The target was casein kinase II subunit alpha: MDQMEVPDNDKNRKYPTKDLKIILPKTYADVNSKKGPEYWDYENITLKWNVPDSYEIVRKIGRGKFSEVFEGLNTVTKDKCVIKILKPVKKKKIKREIKILQNLRGGPNIIKLLDIVKDPQSRTPSLIFEHVNNTDFKTLYPTLTIQDIKYYIYQLLKAMNYCHSQGIMHRDIKPHNVMIDHEKKILRLIDWGLAEFYHPEQEYSVRVATRYYKGPELLVDMRYYDYSLDIWSIGCMLAGIIFKKEPFFYGHDNYDQLVKIAKVLGTEDLHRYFEKYGLKFAPAYQEILGNHSKKPWTKFVHHENQHLVSPEVMDLLDRMLVYDHTKRITPLEAMEHPFFNEIKNNSV

The starting minibinder had this sequence: MTKKELKKKIREVLARFFGKDDEDDEDYGWYNPGKYQGEGAKNRKNFPTDSELQKMFYFLSLDDDDELSDSQKKIFRLLEKKVAKILQ

The two are predicted to dock like this:
């Protein structure tokens, strides 16, 4: 139970695994080097803040760790919007989220940032987004047909491949961050507040994502991770939807989270992952990890979910939910998987 | 009134218009309509603006033990007046 925070992007930090051989991601490793610092150096951007006067609050719809979220109205255009009032955080974190949203604007299924506003007295910023008529996932997911699941996971993968192709990791993929207007069949990937630019061989904080969707790299303090973190989280979402078990890996803390994963994927491959990267188990694992064989996906099939299960979805889960982040299927490869055959031949 | 007392009244206002926060719920997200069952903006003459909400959330973030700066005292007075109008 190590709660110590490790600073992100410390240029002089040497991680204890100094013999580590870093394997670059299969694709998009050099995107930010090709685009140059004006694209990714968010700490040095100058933001032009508008006044909040034209936006009216209608009702509260949610909150994040760093924000309060409201449905709003643009009184000039009469359009609905989402108003994300940011809690006091470091200025670089605010600049990072805004720069990423600006860089991704117009991408497939990426939430559109419409405006940035700041109250001049408190200097508290708000981000203004397009409105999505979302249905809460706890209500929506149990009702989805297999065709709906294929469609929405495919749309999520489109957003994911796009942001990775733009040199950006989301790092907080989960149901709460996927807005779906089911009537219109619209999906939007939201809340880029934990997103970051990928640079080769850079250390990243492992204190990202939400427990149930954290990849093994985060749980074992493997700080040289990449875009593939996001595919693990999509795999967790897919397993939860298919098997009607949300969250699929349900740990009561970060240590138990890895134990829950190991009870499904087995401990043998986990030890191989540790050996490959020269990692040491935190002492807390010695009492709780145990030894587990890999469990077949068929162990999670029951009467209420069997109509959703196929050899194709089980194969896709095998390719997403891999301990070794360097061996996971990419979003682009996943979009070509036979699970999506009906979607690939239909431009919906 | 004191900083603590104003914070308490601000929380009463937020609960009235937006519903009570469940501080035990760690499941964060942009959209959870059943959780926030407040009155919203309809038919409320003194409903807070975005700017006023920004001031409220800023003020709630201040440490109870710290003295207010001059700029924070201005925010205090504005919020005190607004909250009094709402809660009358």

Every binding outcome described here, like every structure, came from prediction rather than measurement.

The first variant carried Tyr58Phe, in the binder's second helix, and was predicted to leave binding essentially unchanged. Both rings rested against target Ser122, which suggests that this contact did not need the tyrosine hydroxyl. The starting design remained the parent sequence.

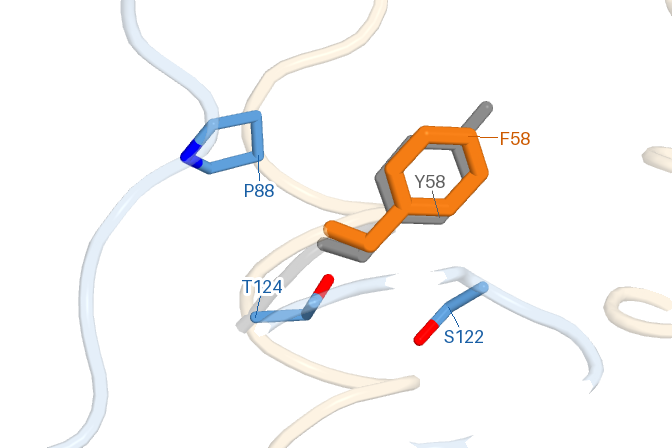
Tyr58Phe is shown with the old side chain in gray, the new one in orange, and target Pro88, Ser122 and Thr124 in blue. In every panel, a dashed line is a polar contact in that particular model; the discussion ignores those that don't recur across predictions.

Leu53Ile and Phe57Leu, made together in the same helix, were predicted to impair binding and were discarded. Binder Leu53 had lain against target Ile57, Phe70 and Ile85, and binder Phe57 against target Glu68, Phe70 and Ile85. The variant could not be placed reliably on the target. Both mutations preserved hydrophobic character, so shape may have mattered on this largely nonpolar patch, but their effects could not be separated.

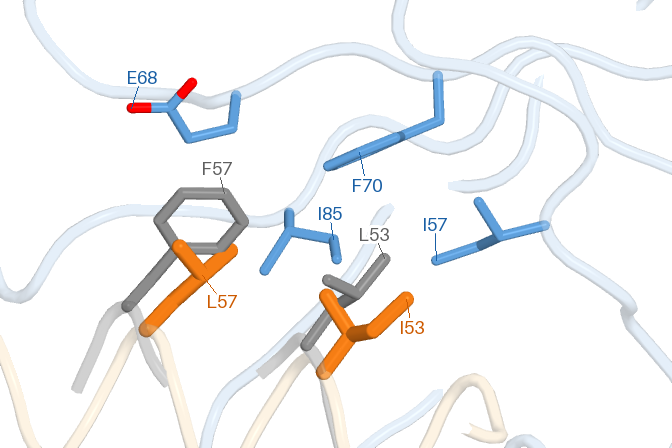
Leu53Ile and Phe57Leu are shown with target Ile57, Glu68, Phe70 and Ile85.

Lys55Ile, also in the second helix, was expected to reduce affinity. The lysine had formed a salt bridge with target Asp119 and packed against both that residue and target Gln121. With isoleucine, no dependable binding mode emerged. Removing the positive partner of an acidic side chain was a plausible cause, and Lys55 was retained.

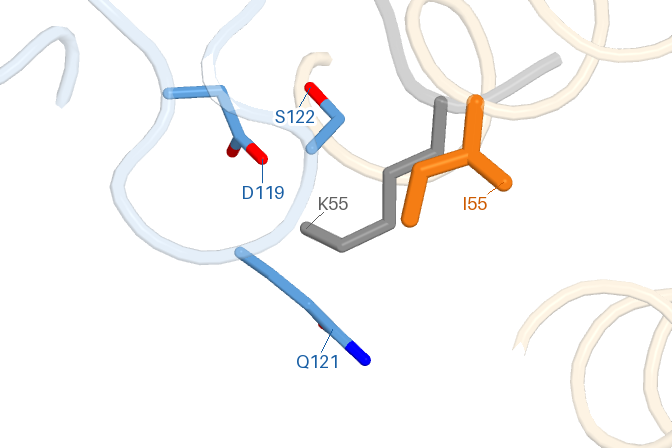
Lys55Ile is shown with target Asp119, Gln121 and Ser122.

Asp50Gln, earlier in that helix, produced a large predicted gain. The aspartate had touched target Pro52 and Ile57. Glutamine kept these contacts, reached target Ile83 and formed a hydrogen bond with target Ser126. Being longer and uncharged, it probably suited the nonpolar surroundings better while still offering an amide to the serine hydroxyl. Although binder Leu53 and Gln54 each gave up some contact, this variant became the parent sequence.

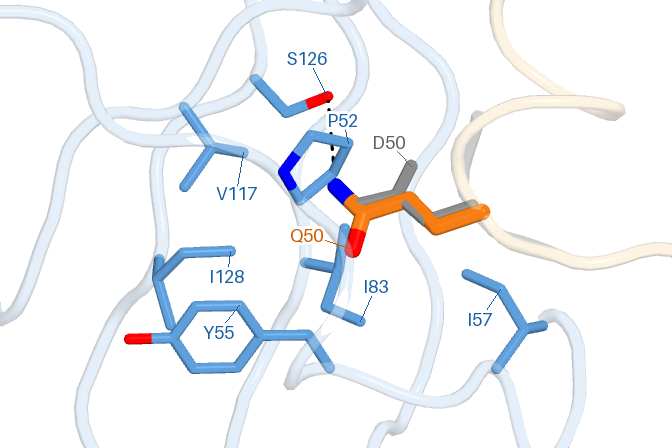
Asp50Gln is shown among target residues including Pro52, Ile57, Ile83 and Ser126.

The loop mutation Glu23Asp was expected neither to help nor to hurt. Glutamate had no consistent partner on the target, and the shorter aspartate only grazed target Arg63. A salt bridge between binder Asp27 and target Lys138 disappeared without evident cost, suggesting that it contributed little. The mutation was not kept.

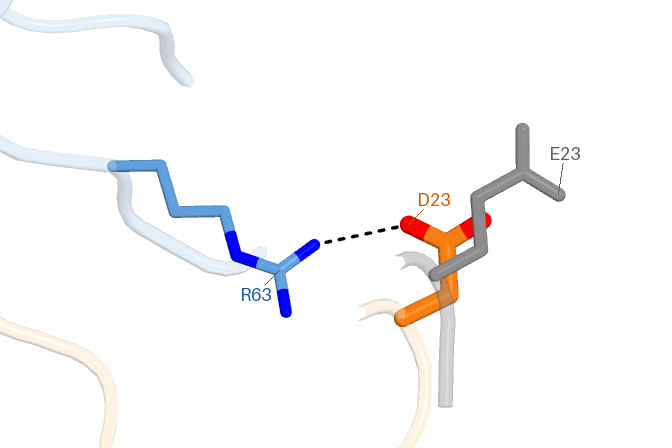
Glu23Asp is shown with target Arg63.

Back in the second helix, Gln54Phe was predicted to impair binding. Glutamine had packed against target Ile85, Asp119 and Thr124, with hydrogen bonds to the Thr124 backbone and to target Ser126. Phenylalanine spread farther, reaching target Pro52 and Val117, but its ring could form neither bond. Binder Gln50 also lost its hydrogen bond to Ser126. Broader packing apparently did not compensate for these polar interactions, and Gln54 stayed.

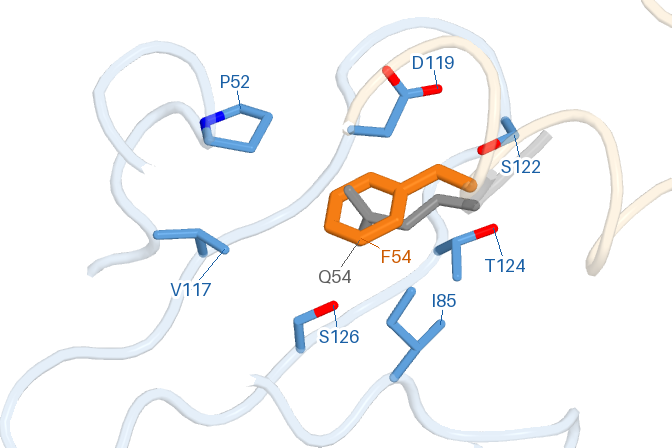
Gln54Phe is shown among target residues including Pro52, Ile85, Val117, Thr124 and Ser126.

Gly40Pro, in a binder loop, made no appreciable difference to predicted binding. Glycine had only brushed target Val58, and proline made no lasting contact. Proline restricts the backbone far more than glycine does, but the loop seemed to tolerate it, with some contacts shifting at binder Asp27 and Tyr28. The parent sequence was left as it was.

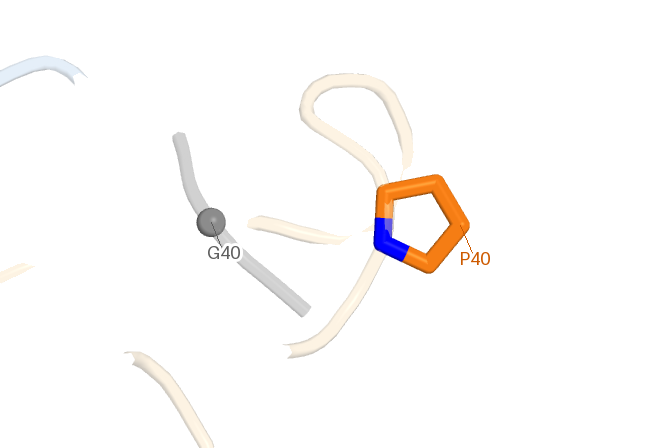
Gly40Pro is shown with the old binder overlaid on the new pose and no target residue near enough to be drawn.

In the third helix, Ile75Lys brought a large predicted loss and was rejected. Isoleucine had rested against target Gln121 and Ser122, whereas the variant's placement was too uncertain for contacts to be assigned. A compact hydrophobic side chain may have been needed to seat this helix against the target loop, a role poorly suited to a flexible, charged lysine.

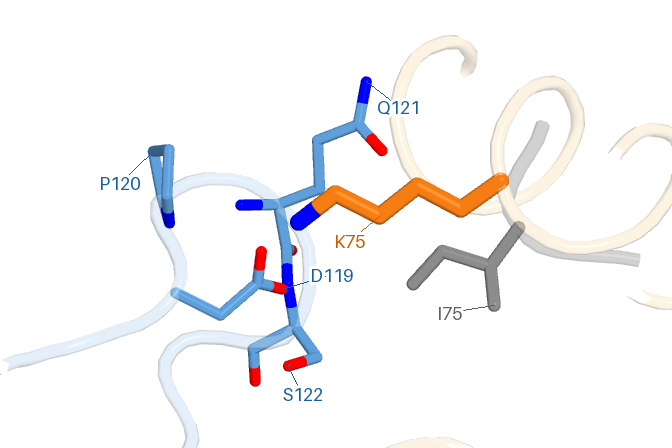
Ile75Lys is shown with the variant overlaid on the earlier design's pose, beside target Asp119, Pro120, Gln121 and Ser122.

Phe57Ile, in the binder's second helix, was expected to enhance affinity. Isoleucine met the same target residues as phenylalanine had, namely Glu68, Phe70 and Ile85, so its own partners did not explain the gain. Nearby, however, binder Leu53 recovered the contact with target Ile85 that it had lost with Asp50Gln. The smaller side chain may have let the helix settle more snugly against the target's strands. Size need not have been the whole explanation, since leucine at this position had been tested only alongside Leu53Ile. Phe57Ile joined Asp50Gln in the parent sequence.

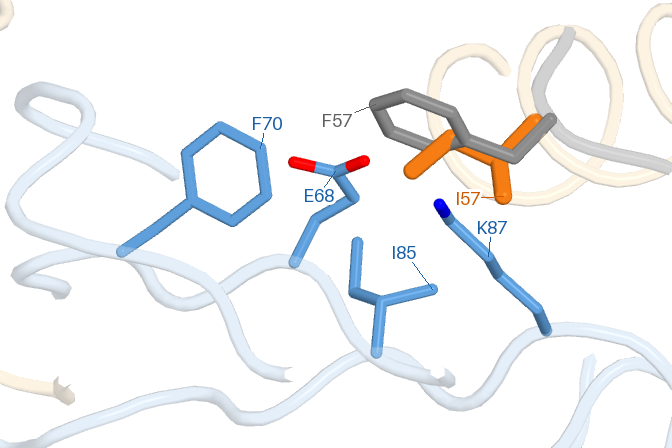
Phe57Ile is shown with target Glu68, Phe70, Ile85 and Lys87.

The third-helix mutation Ile75Glu was predicted to impair binding severely. Glutamate still touched target Gln121 but no longer met target Ser122. Because both a positive and a negative residue had now fared badly here, the likelier problem was the exchange of a hydrophobic side chain for a charged one, whatever its sign. Ile75 was retained.

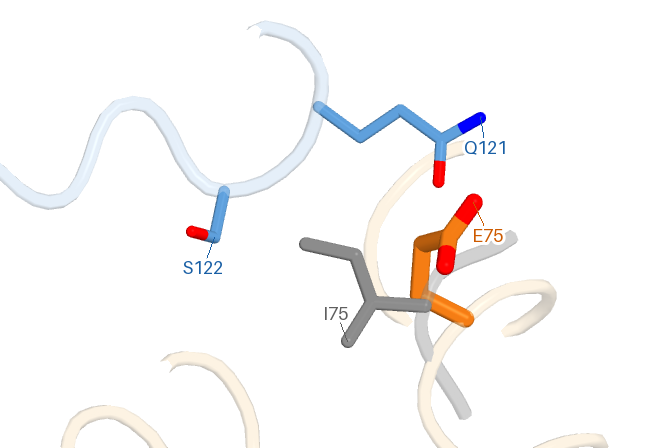
Ile75Glu is shown with target Gln121 and Ser122.

With Gln54Lys, in the second helix, came a large predicted loss. Lysine made only glancing contact with target Pro52, giving up the glutamine's packing and its hydrogen bonds to target Thr124 and Ser126. An amide can both donate and accept hydrogen bonds, whereas the lysine side chain only donates and phenylalanine has no polar group. Both substitutions therefore pointed to a site suited to a neutral amide, and the parent sequence kept its glutamine.

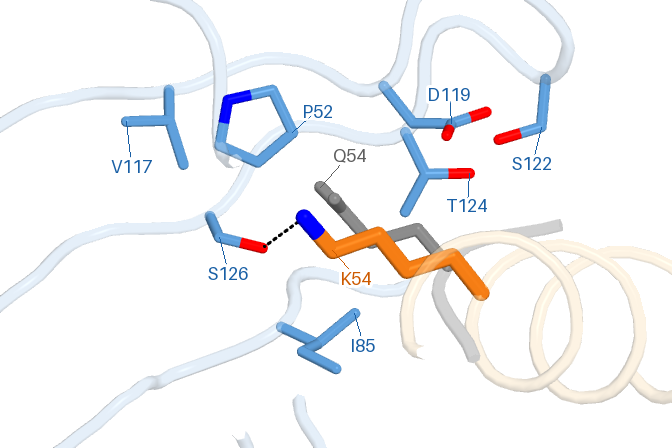
Gln54Lys is shown among target residues including Pro52, Ile85, Asp119, Thr124 and Ser126.

Ser51Asn in the second helix and Ser71Asp in the third were together predicted to improve binding. Binder Ser51 had formed a hydrogen bond with target Asp119, and asparagine instead leaned against target Pro52. Binder position 71 had no persistent target contact before or after. Elsewhere, binder Gln50 gained hydrogen bonds to the backbone of target Pro52 and Tyr55, and binder Gln54 reached Pro52, while some loop contacts were lost. A closer fit around Pro52 may explain the gain, but neither mutation was tested alone. Both entered the parent sequence.

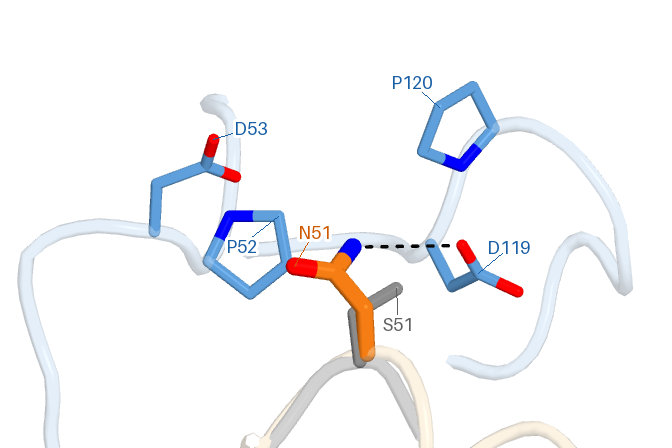
Ser51Asn is shown with target Pro52, Asp53, Asp119 and Pro120.

Gly29Asn, in a binder loop, left the expected affinity about the same. Glycine had skimmed target Gly62, Arg63 and His176. Asparagine made a backbone-to-backbone hydrogen bond with Arg63 and both packed against and hydrogen-bonded to His176, while binder Trp30 lost contact with target Ile111. The new bonds may have done little more than replace bonds to water. The mutation was not carried forward.

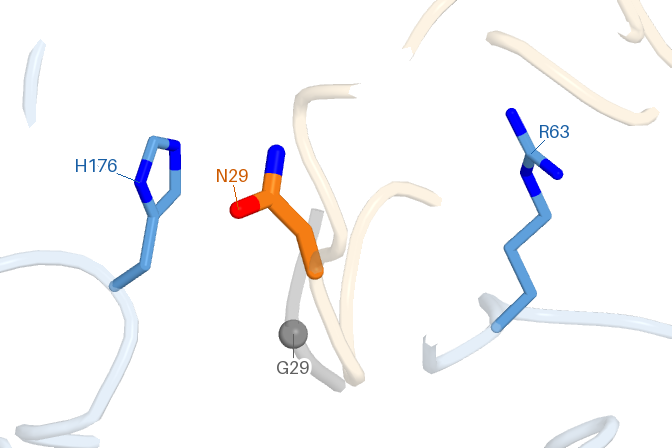
Gly29Asn is shown with target Arg63 and His176.

Leu53Ile, now made alone in the second helix, was expected to reduce affinity sharply. Isoleucine kept the contacts with target Ile57 and Phe70 but failed to reach target Ile85. Binder Gln50 also lost its hydrogen bonds to the target backbone, and binder Gln54 its contact with target Pro52. Moving the side-chain branch closer to the backbone probably disturbed how the helix sat, which would also fit the earlier loss with Leu53Ile and Phe57Leu. Leu53 was retained.

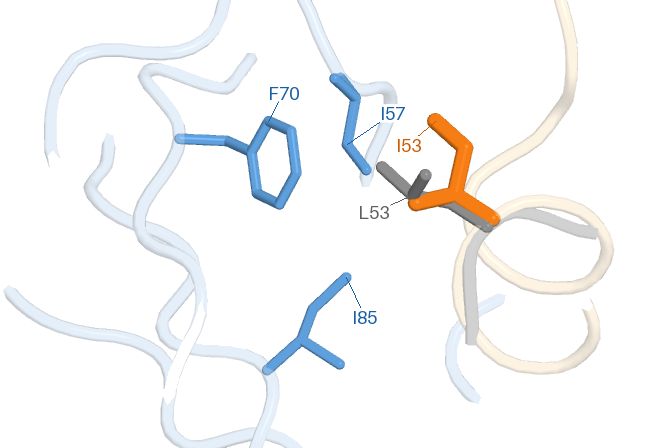
Leu53Ile is shown with target Ile57, Phe70 and Ile85.

The best design overall combined Asp50Gln, Ser51Asn, Phe57Ile and Ser71Asp, for a large predicted gain over the start. Its sequence was: MTKKELKKKIREVLARFFGKDDEDDEDYGWYNPGKYQGEGAKNRKNFPTQNELQKMIYFLSLDDDDELSDDQKKIFRLLEKKVAKILQ

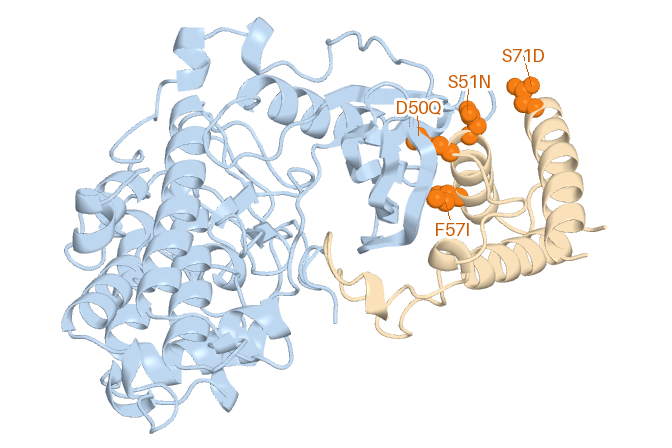
The final complex is shown with the target in pale blue, the binder in pale orange, and the side chains changed by Asp50Gln, Ser51Asn, Phe57Ile and Ser71Asp as orange spheres.

Against this target, the predictions favored a second helix that combined closely fitted aliphatic residues with neutral amides. Binder Leu53 and Ile57 covered the hydrophobic patch around target Phe70 and Ile85, while binder Gln50 and Gln54 supplied hydrogen bonds to target Ser126 and the target backbone. A lysine at binder position 55 complemented target Asp119, and an isoleucine at 75 lay against target Ser122. Binder Asn51 and Asp71 were favored as a pair. The aromatic binder residues Phe18, Trp30 and Tyr36 also packed against the target but were never varied, and mutations at loop positions 23, 29 and 40 made little difference. The choices that the predictions disfavored in the binder were aspartate at 50, isoleucine at 53 or 55, phenylalanine or lysine at 54, and a charge of either sign at 75.